# Antibody mutations against a transglycosylase SLT domain-containing protein

The target, a transglycosylase SLT domain-containing protein from the Patescibacteria group: MSATILVESSGKPRAFNEKSRAAGLMQIRQIALEQVREAYPHERFSNNLFNPDNNIKVGVAYLTYLVEEYEIKNHDALAVSFSSGPIKGKRFSRKPTKNEYVHRIKKMIRLLTN

The starting Fv, with heavy (HC) and light (LC) chains each numbered sequentially: VH: QVQLVQSGAEVKKPGESVKVSCKASGYSFLGYLIHWVRQAPGQGLEWMGWILPSDGETQYNEKFKGRVTITADKSTSTAYMELSSLRSEDTAVYYCARLLRLSSYWGQGTTVTVSS VL: DIQMTQSPSSLSASVGDRVTITCKASQNIGRYAAWYQQKPGKAPKLLISSFGRLQSGVPSRFSGSGSGTDFTLTISSLQPEDFATYFCQQNNIDYTTFGQGTKVEIK

This is the structural model for those sequences.
Amino acid sequence: MSATILVESSGKPRAFNEKSRAAGLMQIRQIALEQVREAYPHERFSNNLFNPDNNIKVGVAYLTYLVEEYEIKNHDALAVSFSSGPIKGKRFSRKPTKNEYVHRIKKMIRLLTN
Amino acid sequence: QVQLVQSGAEVKKPGESVKVSCKASGYSFLGYLIHWVRQAPGQGLEWMGWILPSDGETQYNEKFKGRVTITADKSTSTAYMELSSLRSEDTAVYYCARLLRLSSYWGQGTTVTVSS
Amino acid sequence: DIQMTQSPSSLSASVGDRVTITCKASQNIGRYAAWYQQKPGKAPKLLISSFGRLQSGVPSRFSGSGSGTDFTLTISSLQPEDFATYFCQQNNIDYTTFGQGTKVEIK
């Protein structure tokens, strides 16, 4: 989780990627919010993706959703799903290829565990 | 709210083709598979295939491979299913649907009647 | 390919009856079975999604159970609006398969 936050937003709760429209600490896209709201209708997720608590709540729920909906359990495929969407993450899990985002996450994890 | 609105009923003769449209709204069209499912009168549900609108990837039920083509138009958020070389046994209601394991949404269905 | 076999194909029941419909998958699908209700002239409606999860707006008298290959839909006390056809479904992301359906009729 911490490595994802650092790679996605550099720890900046107000971070926004204009191209992907990803927002906040975990760089949540609108589609991820849609998907967790549909999948977990009894949970409360606000539209404010710049609120740190809500952003992390949505991000954790999205990781759970990727496992439940798509059976994406490999950490590298989860990282691809986060950056590029769940269909691409699923394709990666079946046919792993080089991925720069996955490389950055792995590098950050190694740094955080030393 | 998610909506899938299909084109109207069609009457066709054997050997012709039919193209059914499915206009999506209320969700991120490019990020979800659109499935096509048909149901002959008094029969069960038969999966025909899907498309991923973002890149046009498709998967087809082998039964229909060679006769079915599924496409999507990103600019209009519309998916299409075309079935060629129609036979009387192709008479059915054709549904588009956004099918996930944890949720699903269906179009209203399009009746296609194939008769001489 | 994964096949879904429902039983029975039809049944007659009265309002207030407990109704049980079973579905067998040709291979292990974990907890990824779903149940749909369909009324004449209408699109199928998802009742129970994977993991036996009751969908929003679906009455609590509906429940789904099972894992692996054997799955059950239960209606604890049948209501007039429950007379319909029910389908089980698997979705492995590559394709989806429906059971042949179970028609629930008034006795």
């Amino acid at each position: 989780m911490s490595a994802t936050i650092l790679v996605e937003s550099s720890g900046k709760p107000r971070a926004f990627n204009e191209k992907s429209r990803a927002a906040g600490l975990m760089q949540i896209r609108q589609i991820a919010l849609e998907q967790v709201r549909e999948a977990y209708p009894h949970e409360r997720f606000s539209n404010n993706l710049f609120n740190p608590d809500n952003n992390i709540k949505v991000g954790v729920a999205y990781l759970t959703y990727l496992v439940e909906e798509y059976e994406i359990k490999n950490h590298d495929a989860l990282a691809v799903s986060f950056s590029s969407g769940p269909i691409k993450g699923k394709r990666f899990s079946r046919k792993p290829t080089k991925n720069e985002y996955v490389h950055r996450i792995k590098k950050m994890i190694r740094l955080l565990t030393n | 709210q998610v909506q899938l609105v299909q084109s109207g009923a069609e009457v066709k003769k054997p050997g012709e083709s039919v193209k059914v449209s499915c206009k999506a709204s209320g969700y991120s069209f490019l990020g979800y598979l659109i499935h096509w499912v048909r149901q002959a009168p008094g029969q069960g549900l038969e999966w025909m295939g899907w498309i991923l609108p973002s890149d046009g990837e498709t998967q087809y039920n082998e039964k229909f491979k060679g006769r079915v083509t599924i496409t999507a138009d990103k600019s209009t958020s519309t998916a299409y299913m075309e079935l060629s070389s129609l036979r009387s046994e192709d008479t059915a209601v054709y549904y588009c649907a956004r099918l996930l394991r944890l949720s699903s949404y269906w179009g209203q269905g399009t009746t296609v009647t194939v008769s001489s | 390919d994964i096949q879904m076999t429902q039983s029975p194909s039809s049944l007659s029941a009265s309002v207030g009856d407990r109704v049980t419909i079973t579905c067998k998958a040709s291979q292990n699908i974990g907890r990824y079975a779903a149940w749909y209700q369909q009324k004449p002239g209408k699109a199928p409606k998802l009742l129970i999604s994977s993991f036996g999860r009751l969908q929003s707006g679906v009455p609590s008298r509906f429940s789904g159970s099972g894992s692996g290959t054997d799955f059950t839909l239960t209606i604890s006390s049948l209501q007039p609006e429950d007379f319909a056809t029910y389908f089980c479904q698997q979705n492995n992301i590559d394709y989806t398969t429906f059971g042949q359906g179970t028609k629930v009729e008034i006795k």

Nothing here is measured in a lab: structures and outcomes alike are computed predictions.

## HC L to D at position 52

With this CDR-H2 mutation, the candidate ranks about level with the starting design, which remains the parent. HC L52 rests against target I87. The aspartate keeps that contact and adds a salt bridge to target R91. Since HC D55 and E57 already pair with that arginine, another acid may have little to add.

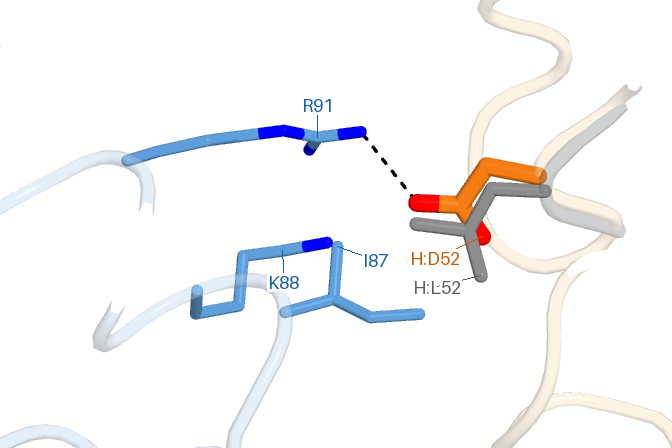
HC L to D at position 52 near target I87, K88 and R91, with the old side chain gray, the new one orange and target residues blue. Here and below, any dashes link polar atoms that lie close in one sampled model; only those that persist from model to model count as bonds in the text.

## LC I to F at position 93

This CDR-L3 mutation ranks higher and becomes the parent. The isoleucine lies against target Y70, whereas the phenylalanine also reaches target I87, K90 and R94. Lysine and arginine have long hydrocarbon stems, so a broad ring can plausibly cover nonpolar surface here despite the nearby charges. Elsewhere, HC Y105 gains contact with target E38.

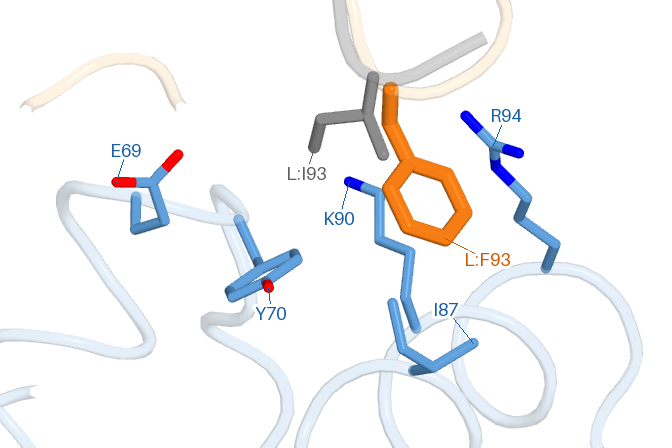
LC I to F at position 93, with target Y70, I87, K90 and R94.

## HC D to L at position 55, LC R to I at position 53, LC N to S at position 92

Together these rank far lower, and the parent stays. HC L55 only grazes target R91, where the aspartate formed a salt bridge. LC I53, in CDR-L2, trades a salt bridge with target E68 for contact with target Y40. LC S92 loses a faint contact with target R94. Hydrogen bonds from HC S28 to target E34 and HC S103 to target E38 also disappear. The lost charge pairs are a likely cost, though no mutation is tested alone.

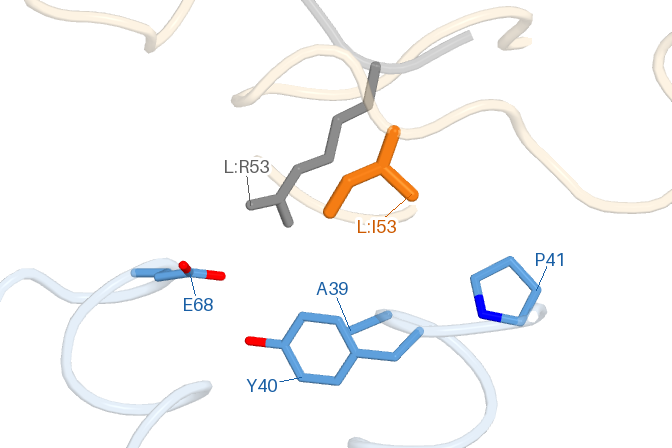
LC R to I at position 53, with target A39, Y40, P41 and E68.

## HC S to I at position 103

The ranking hardly moves with this CDR-H3 mutation, so it is not kept. The serine touches target E38 and hydrogen-bonds to it, while isoleucine keeps only the touch. HC L102 also loses some contact with target E69. The hydroxyl seems dispensable, perhaps because HC R98 already supplies a charged partner for target E38.

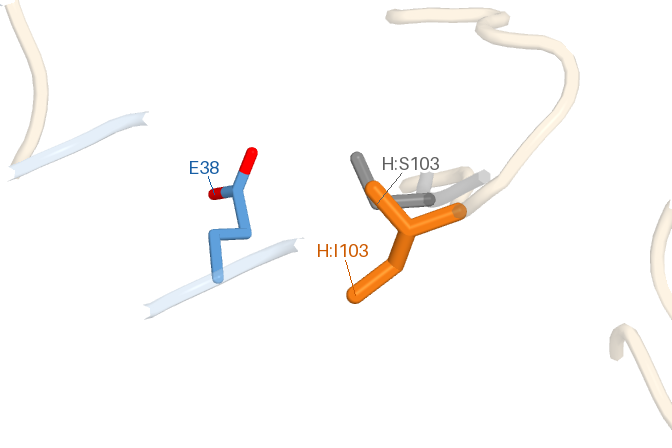
HC S to I at position 103, beside target E38.

## HC R to W at position 98, HC R to K at position 101, LC F to Y at position 93

This candidate ranks far below the parent and is dropped. It has no reliably predicted placement on the target, so only the old contacts offer clues. In CDR-H3, HC R98 forms a salt bridge with target E38, which tryptophan cannot do. HC R101 lies along target E69 and pairs with target E71; lysine retains the charge but lacks arginine's flat, branched tip. LC Y93 adds a hydroxyl to the ring beside target Y70. Any of these could contribute.

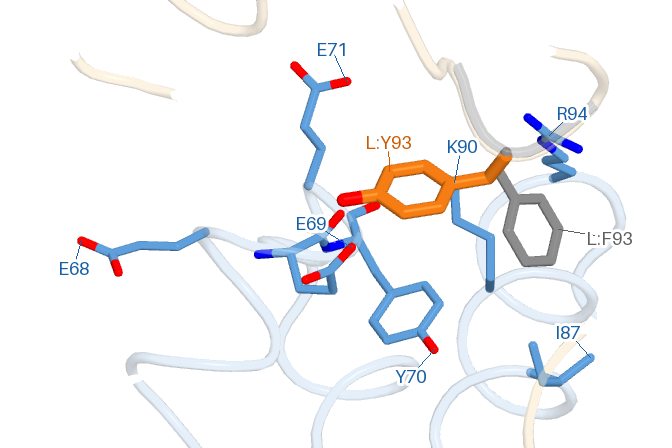
LC F to Y at position 93, laid onto the parent's pose, with target Y70, I87, K90 and R94.

## HC L to D at position 52, LC R to S at position 31, LC F to I at position 93

The combination ranks lower, leaving the parent in place. HC D52 again touches target I87 and pairs with target R91. LC position 31 has no lasting target contact as either residue. LC I93 reaches target Y70 and K90 but gives up target I87 and R94. Because the aspartate alone was neutral and the phenylalanine alone helped, losing the ring is the likeliest explanation.

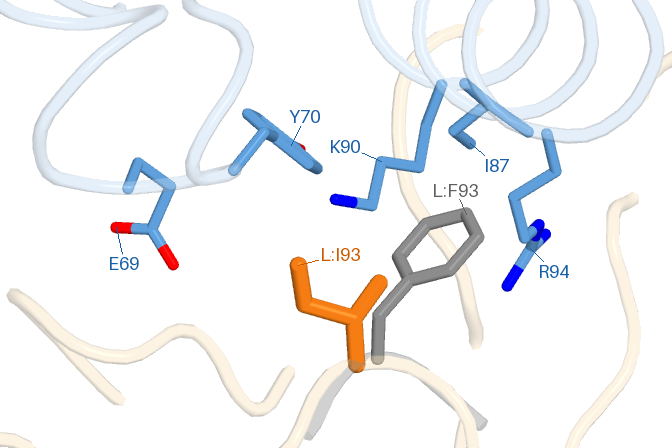
LC F to I at position 93, with target Y70, I87, K90 and R94.

## HC E to K at position 57, HC R to H at position 101, LC Y to R at position 32

These mutations rank much lower and are discarded. The prediction settles on no dependable arrangement of the complex. In the parent, HC E57 pairs with target R91, so lysine could turn attraction into repulsion. Histidine is shorter than HC R101 and mostly uncharged, a poor substitute in the salt bridge to target E71. Arginine at LC position 32, in CDR-L1, might complement that glutamate, but it removes the ring lying against it. The individual effects cannot be separated.

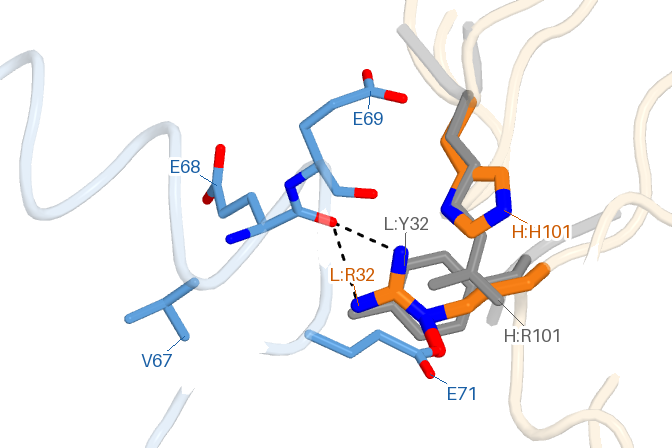
HC R to H at position 101 and LC Y to R at position 32, with target V67, E68, E69 and E71.

## HC Y to G at position 105, LC Y to L at position 32, LC D to S at position 94

The parent stays, as this candidate ranks far lower. Its position on the target is too uncertain for new contacts to be read. Glycine removes the HC side chain that touches target E38, leucine replaces the LC ring against target E71, and serine cannot reproduce the salt bridge from LC D94 to target R94. Weakening separate parts of the interface at once may explain the size of the fall.

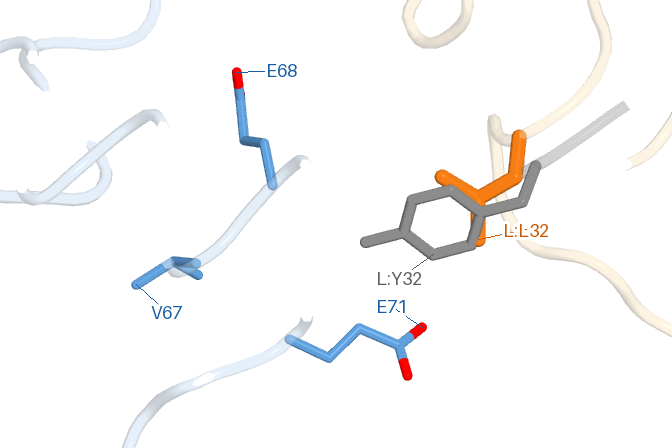
LC Y to L at position 32, with target V67, E68 and E71.

## HC L to W at position 52, HC S to D at position 54, HC D to E at position 55

This CDR-H2 set ranks higher, and all three mutations pass into the new parent. Where leucine touched only target I87, HC W52 also spreads over target K88 and R91. HC E55 preserves the salt bridge to target R91 with a longer side chain. HC position 54 makes no stable contact before or after. Both wider coverage and extra negative charge could suit this basic helix, so the gain belongs to the set.

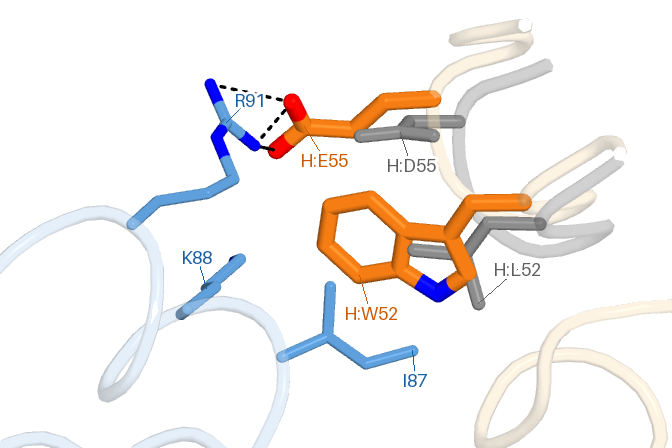
HC L to W at position 52 and D to E at position 55, with target I87, K88 and R91.

## LC Y to D at position 32

On its own, this mutation ranks lower and is not retained. The tyrosine lies against target E71 and, in this parent, hydrogen-bonds to the backbone of target E68. Aspartate loses both interactions and puts a negative charge near target E71. Contacts shift in CDR-H3 too, with HC L102 leaving target Y65 for target E68. Lost ring contact and charge repulsion probably both matter.

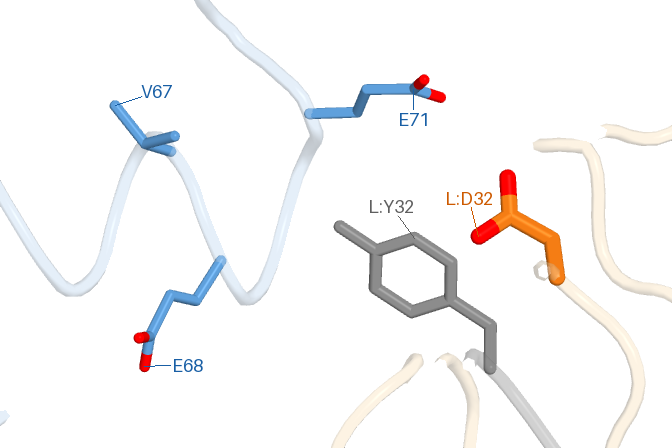
LC Y to D at position 32, with target V67, E68 and E71.

## HC S to V at position 28, HC R to Q at position 98, HC L to M at position 102

A steep drop in rank follows, and the parent is unchanged. HC V28, in CDR-H1, still touches target I31. HC M102 keeps the leucine's contacts with target A39, Y65 and E69, including the backbone hydrogen bond, and adds target E68. HC Q98, however, loses the salt bridge to target E38 and finds no other steady partner. LC F93 also slips off target R94. The missing arginine is the leading suspect, although it is not isolated.

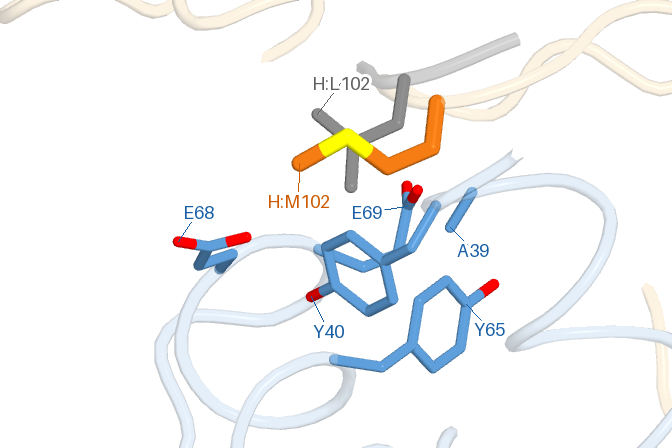
HC L to M at position 102, with target A39, Y65, E68 and E69.

## HC Y to F at position 27, HC G to Y at position 31, HC S to T at position 103

The candidate ranks above the parent and replaces it. In CDR-H1, HC G31 only brushed the target, whereas HC Y31 settles against target I31 and G85. Having no side chain, that target glycine may leave room for a ring. HC F27 stays marginal to target E34, and HC T103 keeps the hydrogen bond to target E38. HC S28 trades contact with target I31 for a backbone hydrogen bond to target E34. The new tyrosine is the most visible change, but the mutations share the credit.

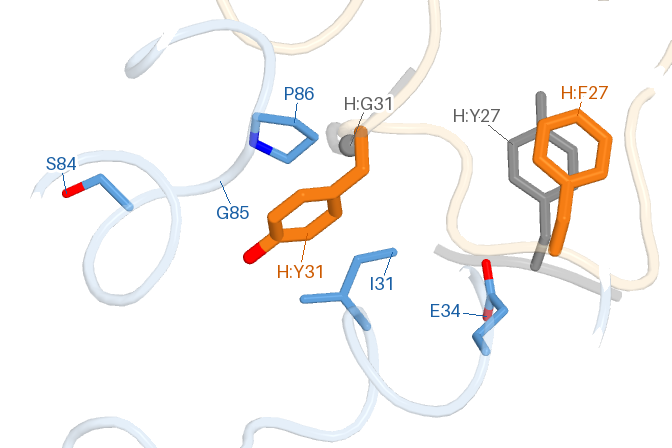
HC G to Y at position 31 and Y to F at position 27, with target I31, E34, G85 and P86.

## HC Y to L at position 32, HC L to H at position 102, LC F to L at position 93

Ranking far lower, this candidate is set aside. HC Y32 hydrogen-bonds to target E34 and leans on target Q35, while leucine merely skims its surroundings. HC H102 gains hydrogen bonds to target E68 and E69 but loses target Y65. LC L93 keeps target Y70 and loses target K90. HC E55 also switches from target R91 to K88. The new polar contacts apparently do not make up for the lost rings and nonpolar contact.

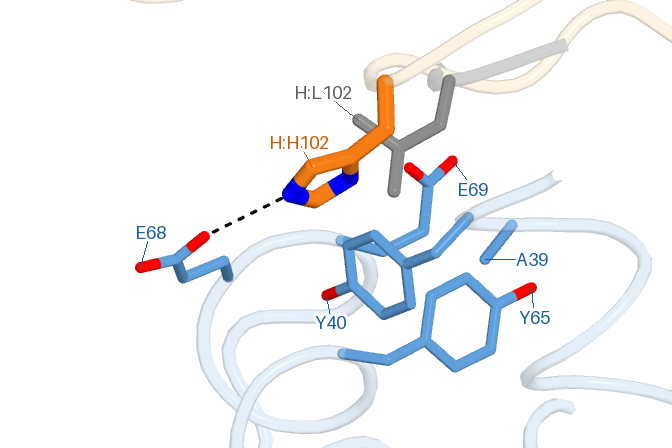
HC L to H at position 102, with target A39, Y65, E68 and E69.

## HC F to L at position 27, HC L to S at position 33, LC Y to E at position 32

This trio ranks much lower and goes no further. No trustworthy binding geometry emerges. HC F27 has little target contact to lose, though it may support its own loop. Serine removes the nonpolar side chain that HC L33 sets against target I87. LC E32 would bring an acid near target E71, echoing the unfavorable aspartate, but its share of the loss is unknown.

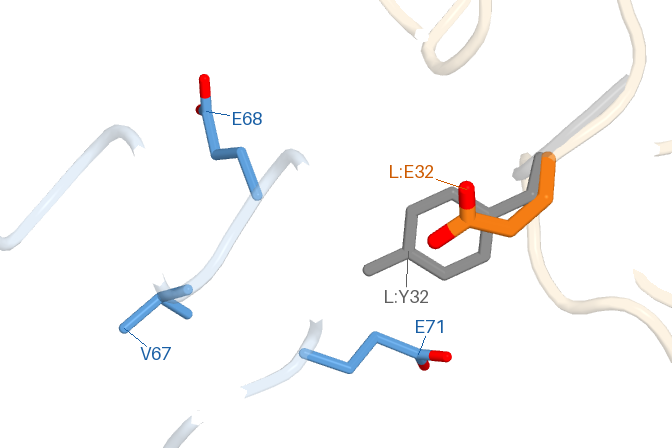
LC Y to E at position 32, laid onto the parent's pose, with target V67, E68 and E71.

## HC W to D at position 52, HC E to D at position 55, HC E to D at position 57

The candidate ranks about the same as the parent, which is retained. HC D52 exchanges the tryptophan's contacts with target I87, K88 and R91 for a salt bridge to target R91. HC D55 and D57 still pair with that arginine, and HC D54 now pairs with target K88. Charge pairing may offset the lost coverage, so tryptophan does not appear essential in this acidic loop.

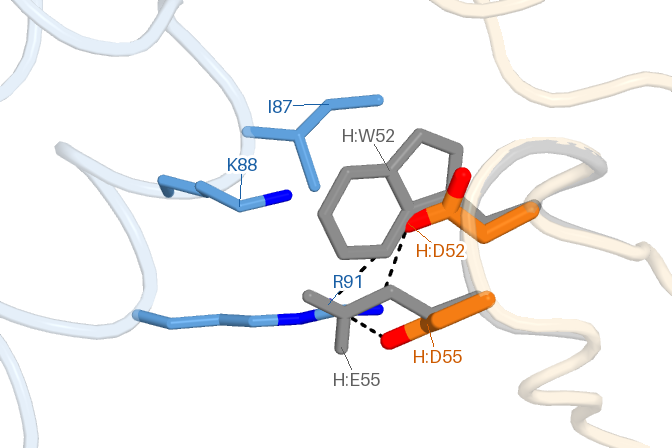
HC W to D at position 52 and E to D at position 55, with target I87, K88 and R91.

## The final design and what the target favors

The best design overall is the candidate that introduced HC F27, Y31 and T103, which also inherits HC W52, D54 and E55 and LC F93. It ranks far higher than the start, with a confidently predicted interface.

Its sequence: VH: QVQLVQSGAEVKKPGESVKVSCKASGFSFLYYLIHWVRQAPGQGLEWMGWIWPDEGETQYNEKFKGRVTITADKSTSTAYMELSSLRSEDTAVYYCARLLRLTSYWGQGTTVTVSS VL: DIQMTQSPSSLSASVGDRVTITCKASQNIGRYAAWYQQKPGKAPKLLISSFGRLQSGVPSRFSGSGSGTDFTLTISSLQPEDFATYFCQQNNFDYTTFGQGTKVEIK

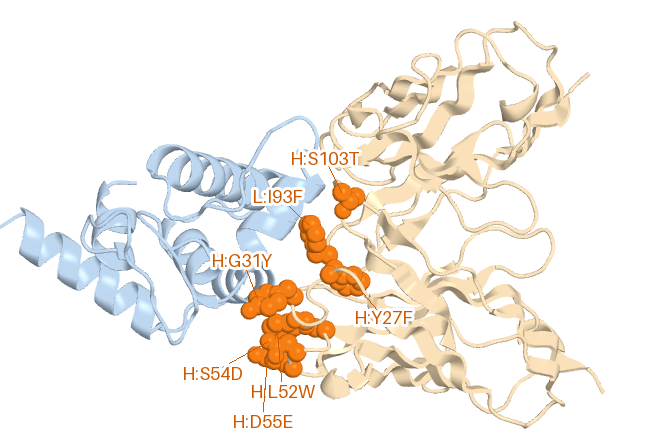
The whole final complex, with the target pale blue, the binder pale orange and side chains that differ from the start as orange spheres.

The predictions favor matching charges across the site. Target E38, E71 and E68 pair with arginines at HC 98, HC 101 and LC 53, while target R91 and R94 pair with acids at HC 55, HC 57 and LC 94. Every candidate that removes one of these charges ranks far lower, though always with other mutations present.

Rings are favored too, most clearly phenylalanine at LC 93 beside target Y70 and K90, and tyrosine at LC 32 against target E71. With less direct evidence, the predictions support tyrosines at HC 31 and 32 near target I31, E34 and Q35, and leucines at HC 33 and 102 against target I87 and Y65. HC 103 tolerates serine, threonine or isoleucine, and HC 52 accepts a nonpolar side chain or aspartate.

For predicted binding, avoid an acid at LC 32, a smaller aliphatic residue at LC 93, and trading established salt bridges for neutral or like-charged side chains.